Mutating a nanobody against a DUF3127 domain-containing protein

The target is a DUF3127 domain-containing protein from the FCB group.

Target sequence: MDLKITGTVKKLLEEQSGESQKGPWRKQEFILETEGNYPKQICIVQWGDNIDSFGVQIDERVTVSIDIASREYNERWYTDVKAWKVEREGSGGTPPMPDDEPFPDPAESGDGDGDGDDGLPF

Starting nanobody: QVQLQESGGGLVQAGGSLRLSCAASGSTFTFDIMGWYRQAPGKQRELVAHSDYGGFTYYADSVKGRFTISRDNAKNTVYLQMNSLKPEDTAVYYCNALRFLPGGDENHYWGQGTQVTVSS

Modelled complex:
Amino acid sequence: MDLKITGTVKKLLEEQSGESQKGPWRKQEFILETEGNYPKQICIVQWGDNIDSFGVQIDERVTVSIDIASREYNERWYTDVKAWKVEREGSGGTPPMPDDEPFPDPAESGDGDGDGDDGLPF
Amino acid sequence: QVQLQESGGGLVQAGGSLRLSCAASGSTFTFDIMGWYRQAPGKQRELVAHSDYGGFTYYADSVKGRFTISRDNAKNTVYLQMNSLKPEDTAVYYCNALRFLPGGDENHYWGQGTQVTVSS
Repeated sequence: MDLKITGTVKKLLEEQSGESQKGPWRKQEFILETEGNYPKQICIVQWGDNIDSFGVQIDERVTVSIDIASREYNERWYTDVKAWKVEREGSGGTPPMPDDEPFPDPAESGDGDGDGDDGLPF
Repeated sequence: QVQLQESGGGLVQAGGSLRLSCAASGSTFTFDIMGWYRQAPGKQRELVAHSDYGGFTYYADSVKGRFTISRDNAKNTVYLQMNSLKPEDTAVYYCNALRFLPGGDENHYWGQGTQVTVSS
């Protein structure tokens, strides 16, 4: 079941980072204000590279796909609202940089520039 | 590197009071939980008290009403006020800080401990 919330980004909280046995981690929360006559504010968490790929900005209207989960610690339950997808209305504007941008940008195509190999094994 | 430094331990007579402090340094993040564990000789380490970032507190039954935990999030510091101390409170007290991570994982950080000795 997909849970989605549409709203306006009202605040970006400070990004945090650290180390774990599974490697480095990054966390950033943002406050999403829902639409309607009685808006609610929701603190939504993003982890790792999602922070960069979601690219959430203040005042942006987004639809966020969320995962809600809780953990217990010493008889108290802690709930996170985690973003796993962010969609935008009006992602207009043409990508053509009018003049000299080579297609594609070298920085973001680093992982998307696969040599095609149809040999999934297996 | 995250380091936790306890202070305030020592020798006190039964019925007395001590205040423990624990300051965290080297962290570029906030802790979800900070608190205190203790270990007496020959016993397992046990939770004494903890406080989450939002101010909720938990106490072991053996210390309720006598101990008070408090936390200064801006200083990354947790305190334990120990009143009406008893000889059975004698233990090494360890500061603990906890960070929740994805997938139900968590990082624990521990201090080196401070001795509390309560004489009768």

All structures and binding changes here are computed predictions, not measurements.

Design 1. Is it true that the nanobody binds more poorly with D52P and G104R? Result: Yes, predicted binding is far weaker, so the starting nanobody remains the parent sequence. In CDR2, D52 forms a salt bridge with target R76 and a hydrogen bond with target Y78. Proline loses both, keeping only the packing against Y78. In CDR3, position 104 just grazes target R71 before and after. The lost bonds are a plausible cause, but the bulky arginine may also contribute.

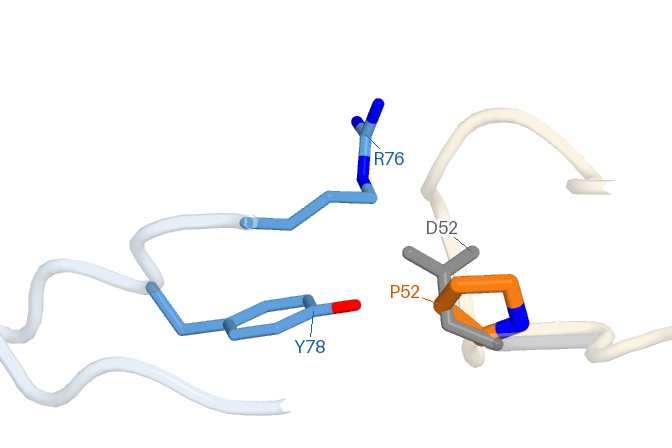
D52P beside target R76 and Y78, with the old side chain gray, the new one orange and target residues blue. The close-ups each come from a single predicted structure, whose polar contacts are dashed; a bond that most other predictions lack is treated as absent in the text.

Design 2. Is P102L worth synthesizing for tighter binding? Result: Likely yes. It is predicted to bind better and becomes the parent sequence. This CDR3 proline rests against target W47, while leucine keeps that contact and also reaches target K82. The longer hydrocarbon side chain probably covers more of the tryptophan ring and the lysine's nonpolar stem.

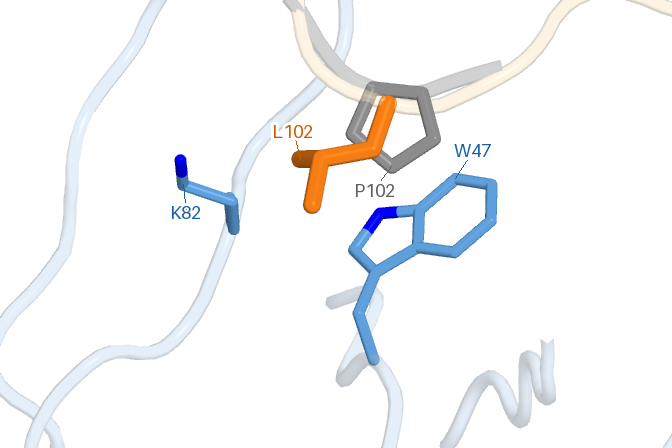
P102L with target W47 and K82.

Design 3. Is the variant with D52E and L101W the better binder? Result: No, it is predicted to be much worse. In the parent sequence, D52 bonds to target R76 and Y78, while CDR3 residue L101 lies against target W25 and bonds through its backbone to target R71. Both replacements are larger and may not fit, but the variant cannot be placed reliably, so its contacts are unknown.

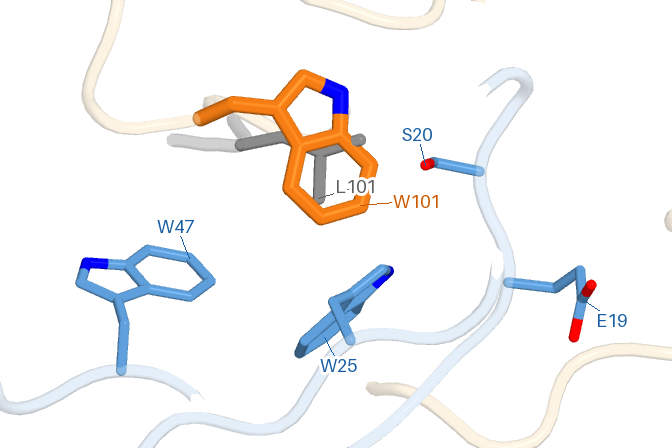
L101W with target E19, S20, W25 and W47.

Design 4. Consider D105S. Does it raise, lower or preserve binding? Result: It lowers predicted binding. D105 in CDR3 lies against target K22 and forms a salt bridge with it. The short, neutral serine keeps only the backbone hydrogen bond to target R71, suggesting that the lysine contact is useful here.

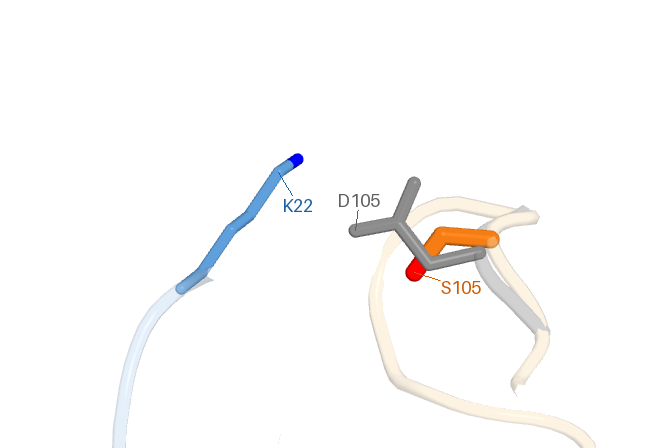
D105S beside target K22.

Design 5. Is it true that F100Y with D105Q weakens binding? Result: Yes, the predicted loss is large. F100 in CDR3 nestles among target R71, Y73 and Y78, and D105 pairs with target K22. The variant has no dependable binding pose. An extra hydroxyl may be awkward at position 100, and glutamine removes a charge, but these effects cannot be separated.

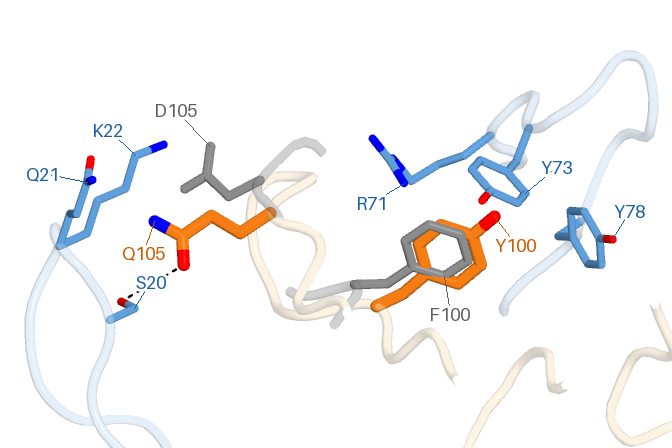
F100Y and D105Q with target S20, Q21, K22, R71, Y73 and Y78.

Design 6. Is L98V with D105N worth making for tighter binding? Result: Probably not. Predicted binding is about the same, and the parent sequence stays. In CDR3, valine touches target Y73 as leucine does. N105 keeps the backbone bond to target R71 but loses target K22. The salt bridge therefore seems dispensable, perhaps because asparagine mimics aspartate's shape better than serine does, or because valine compensates.

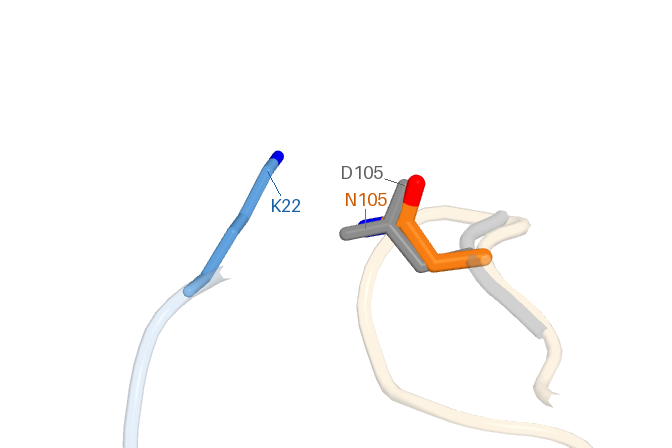
D105N beside target K22.

Design 7. Is F100E predicted to be the better binder? Result: No, it is predicted to be far worse. The phenyl ring that contacts target R71, Y73 and Y78 gives way to a carboxylate, and no trustworthy pose emerges. Although glutamate could in principle pair with the arginine, this patch appears to need a broad nonpolar face.

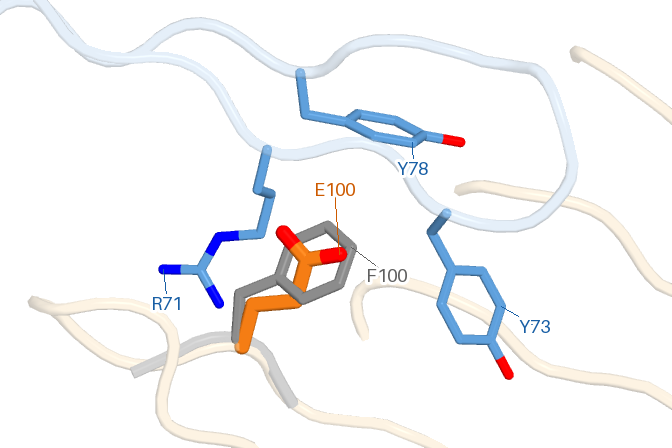
F100E laid onto the parent sequence's pose, with target R71, Y73 and Y78.

Design 8. Consider L102P with G104I. Does binding rise, fall or hold? Result: Predicted binding falls sharply. Restoring proline keeps target W47 but gives up target K82, undoing the earlier gain. Isoleucine, like glycine, only brushes target R71, and framework L47 picks up a contact with target N74. The reversion probably explains part of the drop, with bulk at 104 possibly adding to it.

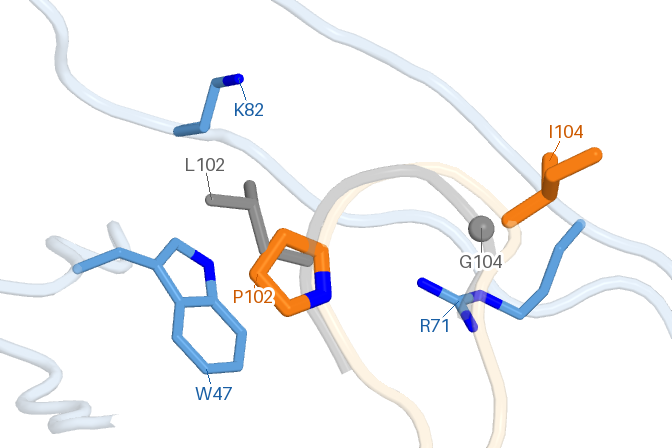
L102P and G104I with target W47, R71 and K82.

Design 9. Is it true that F56Y with G104S binds more poorly than the parent sequence? Result: No, it is predicted to bind more strongly, and both mutations carry forward. In CDR2, tyrosine leans on target R76 as phenylalanine does, while position 104 still hardly meets target R71. Binder G103 gains a backbone hydrogen bond to R71, and binder H50 loses its bond to target N74. Serine may adjust the loop favorably, but neither mutation is tested alone.

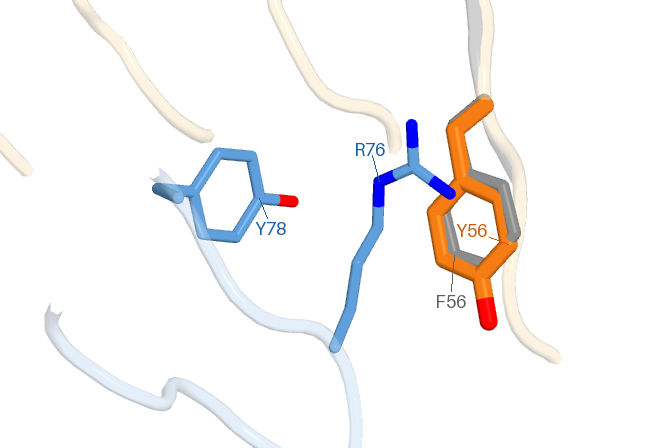
F56Y with target R76 and Y78.

Design 10. Is T28Q with S104T worth synthesizing for higher affinity? Result: No, it is expected to bind worse. T28 in CDR1 hydrogen-bonds to the backbone of target S17, whereas glutamine merely skims target Q16. Binder T30 also loses a bond to Q16. Threonine at 104 remains marginal to target R71. Either a loosened CDR1 or the added branching in CDR3 could be responsible.

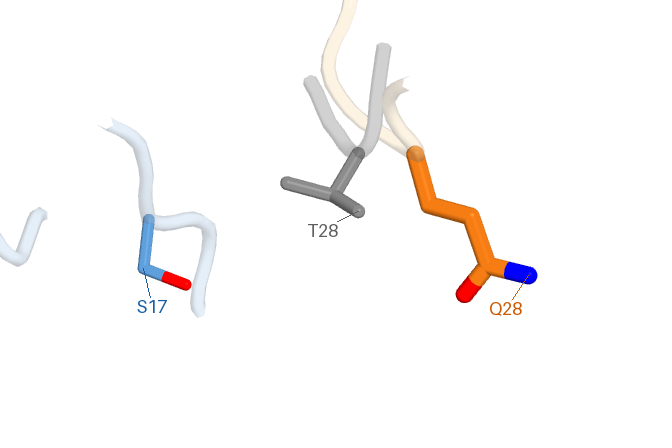
T28Q beside target S17.

Design 11. Does N107G make the better binder? Result: No, the prediction is much worse. N107 in CDR3 bonds to the backbone of target E19 and rests on target S20, while glycine makes no lasting contact. Elsewhere, binder F29 loses target Q16, binder F100 loses target Y73, and binder D105 trades its salt bridge for a hydrogen bond to S20. Removing the side chain and adding flexibility may unsettle the wider interface.

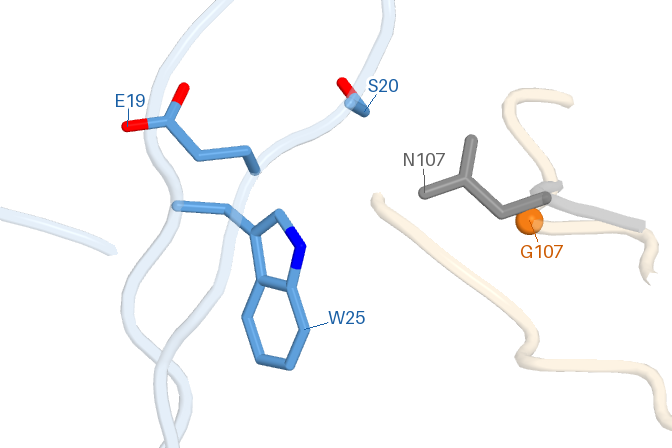
N107G with target E19, S20 and W25.

Design 12. Consider S104I. Does it strengthen, weaken or preserve binding? Result: It greatly weakens predicted binding. The contacts do not readily explain this. Where serine hardly reaches target R71, I104 makes a backbone bond to it, and packing appears elsewhere against target K27, Y78 and K82, although binder T30 loses its backbone bond to target Q16. A bulky, branched residue may strain the loop, which would fit the other designs with isoleucine or threonine here.

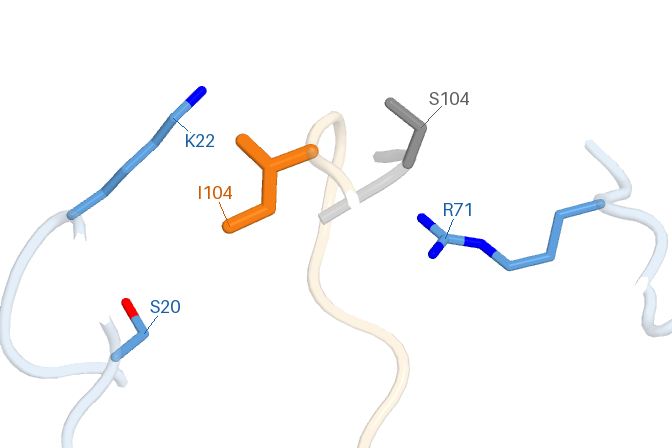
S104I with target S20, K22 and R71.

Design 13. Is it true that Y56D with F100W makes a poorer binder? Result: Yes, predicted binding is weaker. Aspartate stays against target R76 and adds a salt bridge, while tryptophan keeps target R71, Y73 and Y78. Binder H50 regains its bond to target N74, and binder N107 slips off target S20. These contacts offer no clear explanation, and they show that an added salt bridge need not improve a design.

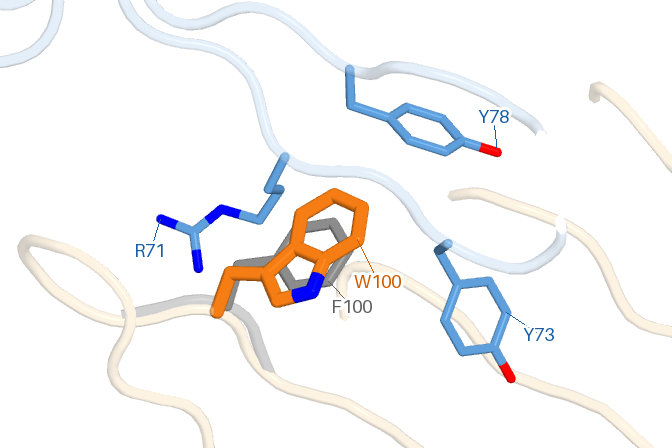
F100W with target R71, Y73 and Y78.

Design 14. Is R99N with N107S worth making if the goal is tighter binding? Result: No, modelled binding is worse. R99 in CDR3 bonds to target Q16 and lies on target W25, whereas asparagine scarcely reaches W25. S107 keeps target S20 but loses the bond to target E19. Binder T28 and T30 also lose bonds to target S17 and Q16. New contacts with target S17, W47 and N74 apparently do not make up the difference.

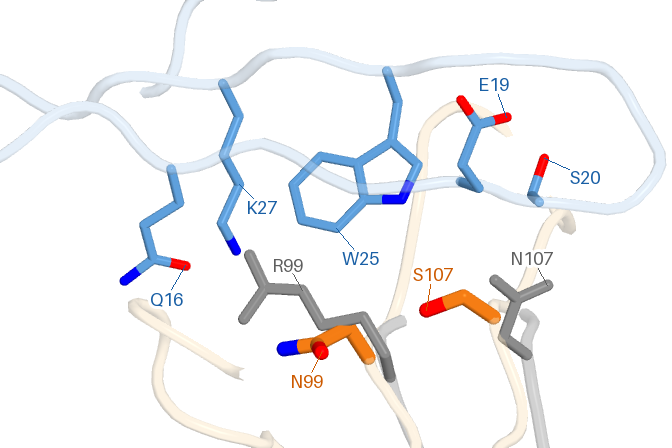
R99N and N107S with target Q16, E19, S20, W25 and K27.

Design 15. Is the variant with H50T and R99V the better binder? Result: Yes, it is predicted better and becomes the parent sequence. Valine gives up the bond to target Q16 but still covers target W25, and it removes a positive charge near target K27. In CDR2, threonine exchanges histidine's packing on target Y73 and N74 for a hydrogen bond to N74. Binder Y56, Y58 and L102 gain contacts with target N74, E75 and K82 respectively, while binder T30 loses a bond to Q16. Reduced repulsion and a closer CDR2 fit may both help.

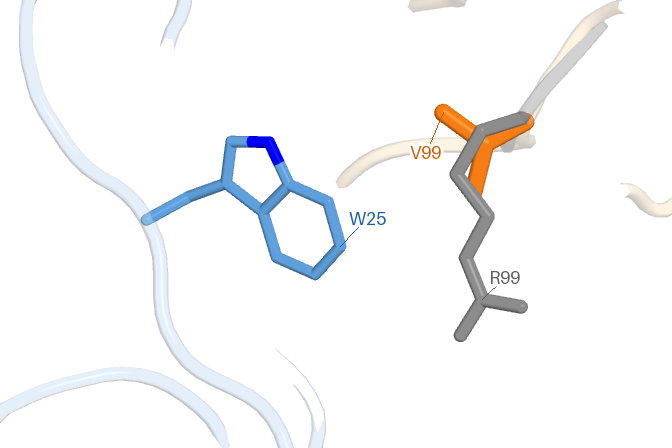
R99V beside target W25, with the old binder laid onto the new pose.

Design 16. Consider L102P with N107E. Does the pair raise, lower or preserve binding? Result: It roughly preserves predicted binding, so the parent sequence stays. Proline again keeps target W47 and loses target K82, and binder G103 loses its bond to target R71. Glutamate leaves target E19 to rest on target S20 and bond to the backbone of target Q21, while binder Y109 takes over the E19 backbone. These gains may offset the cost of proline.

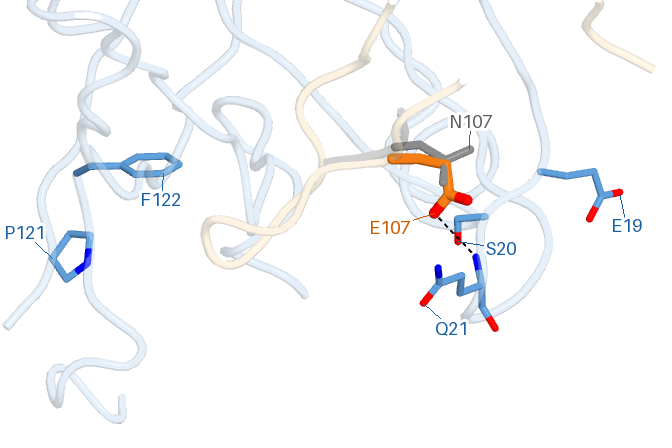
N107E with target E19, S20, Q21, P121 and F122.

The best overall is design 15, which carries H50T, F56Y, R99V, P102L and G104S and is predicted to bind far better than the starting nanobody.

Final sequence: QVQLQESGGGLVQAGGSLRLSCAASGSTFTFDIMGWYRQAPGKQRELVATSDYGGYTYYADSVKGRFTISRDNAKNTVYLQMNSLKPEDTAVYYCNALVFLLGSDENHYWGQGTQVTVSS

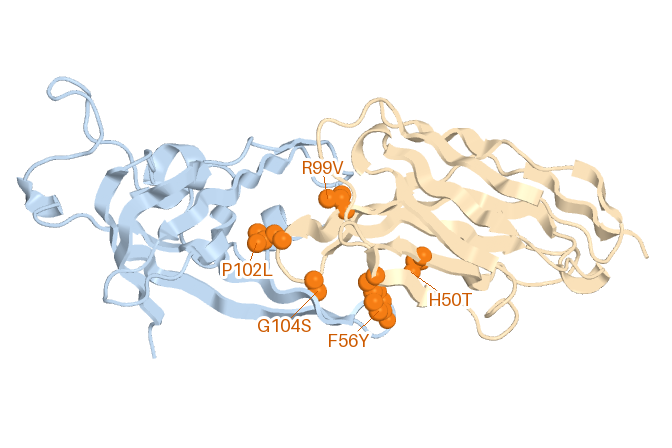
The final complex, with the target pale blue, the binder pale orange and side chains that differ from the start as orange spheres.

The predictions favor a hydrophobic CDR3 stretch over the target's exposed aromatic residues: binder L98 on Y73, V99 on W25, F100 among R71, Y73 and Y78, L101 on W25 and W47, and L102 on W47 and K82. Leucine at 102 is the only improvement shown in isolation. Backbone bonds from binder positions 101, 103 and 105 hold target R71, and a small residue, serine or glycine, suits position 104.

Around this core, the predictions favor polar anchors: binder T28 and T30 at target S17 and Q16, binder D52 at target R76 and Y78, binder T50 and Y56 at target N74, and a side chain at 107 that can bond to the target's E19 to Q21 backbone. They argue against glutamate at 100, isoleucine at 104, serine at 105 and glycine at 107. On the weaker evidence of paired mutations, they also discourage replacing D52, enlarging F100 or L101, and keeping a positive charge beside target K27.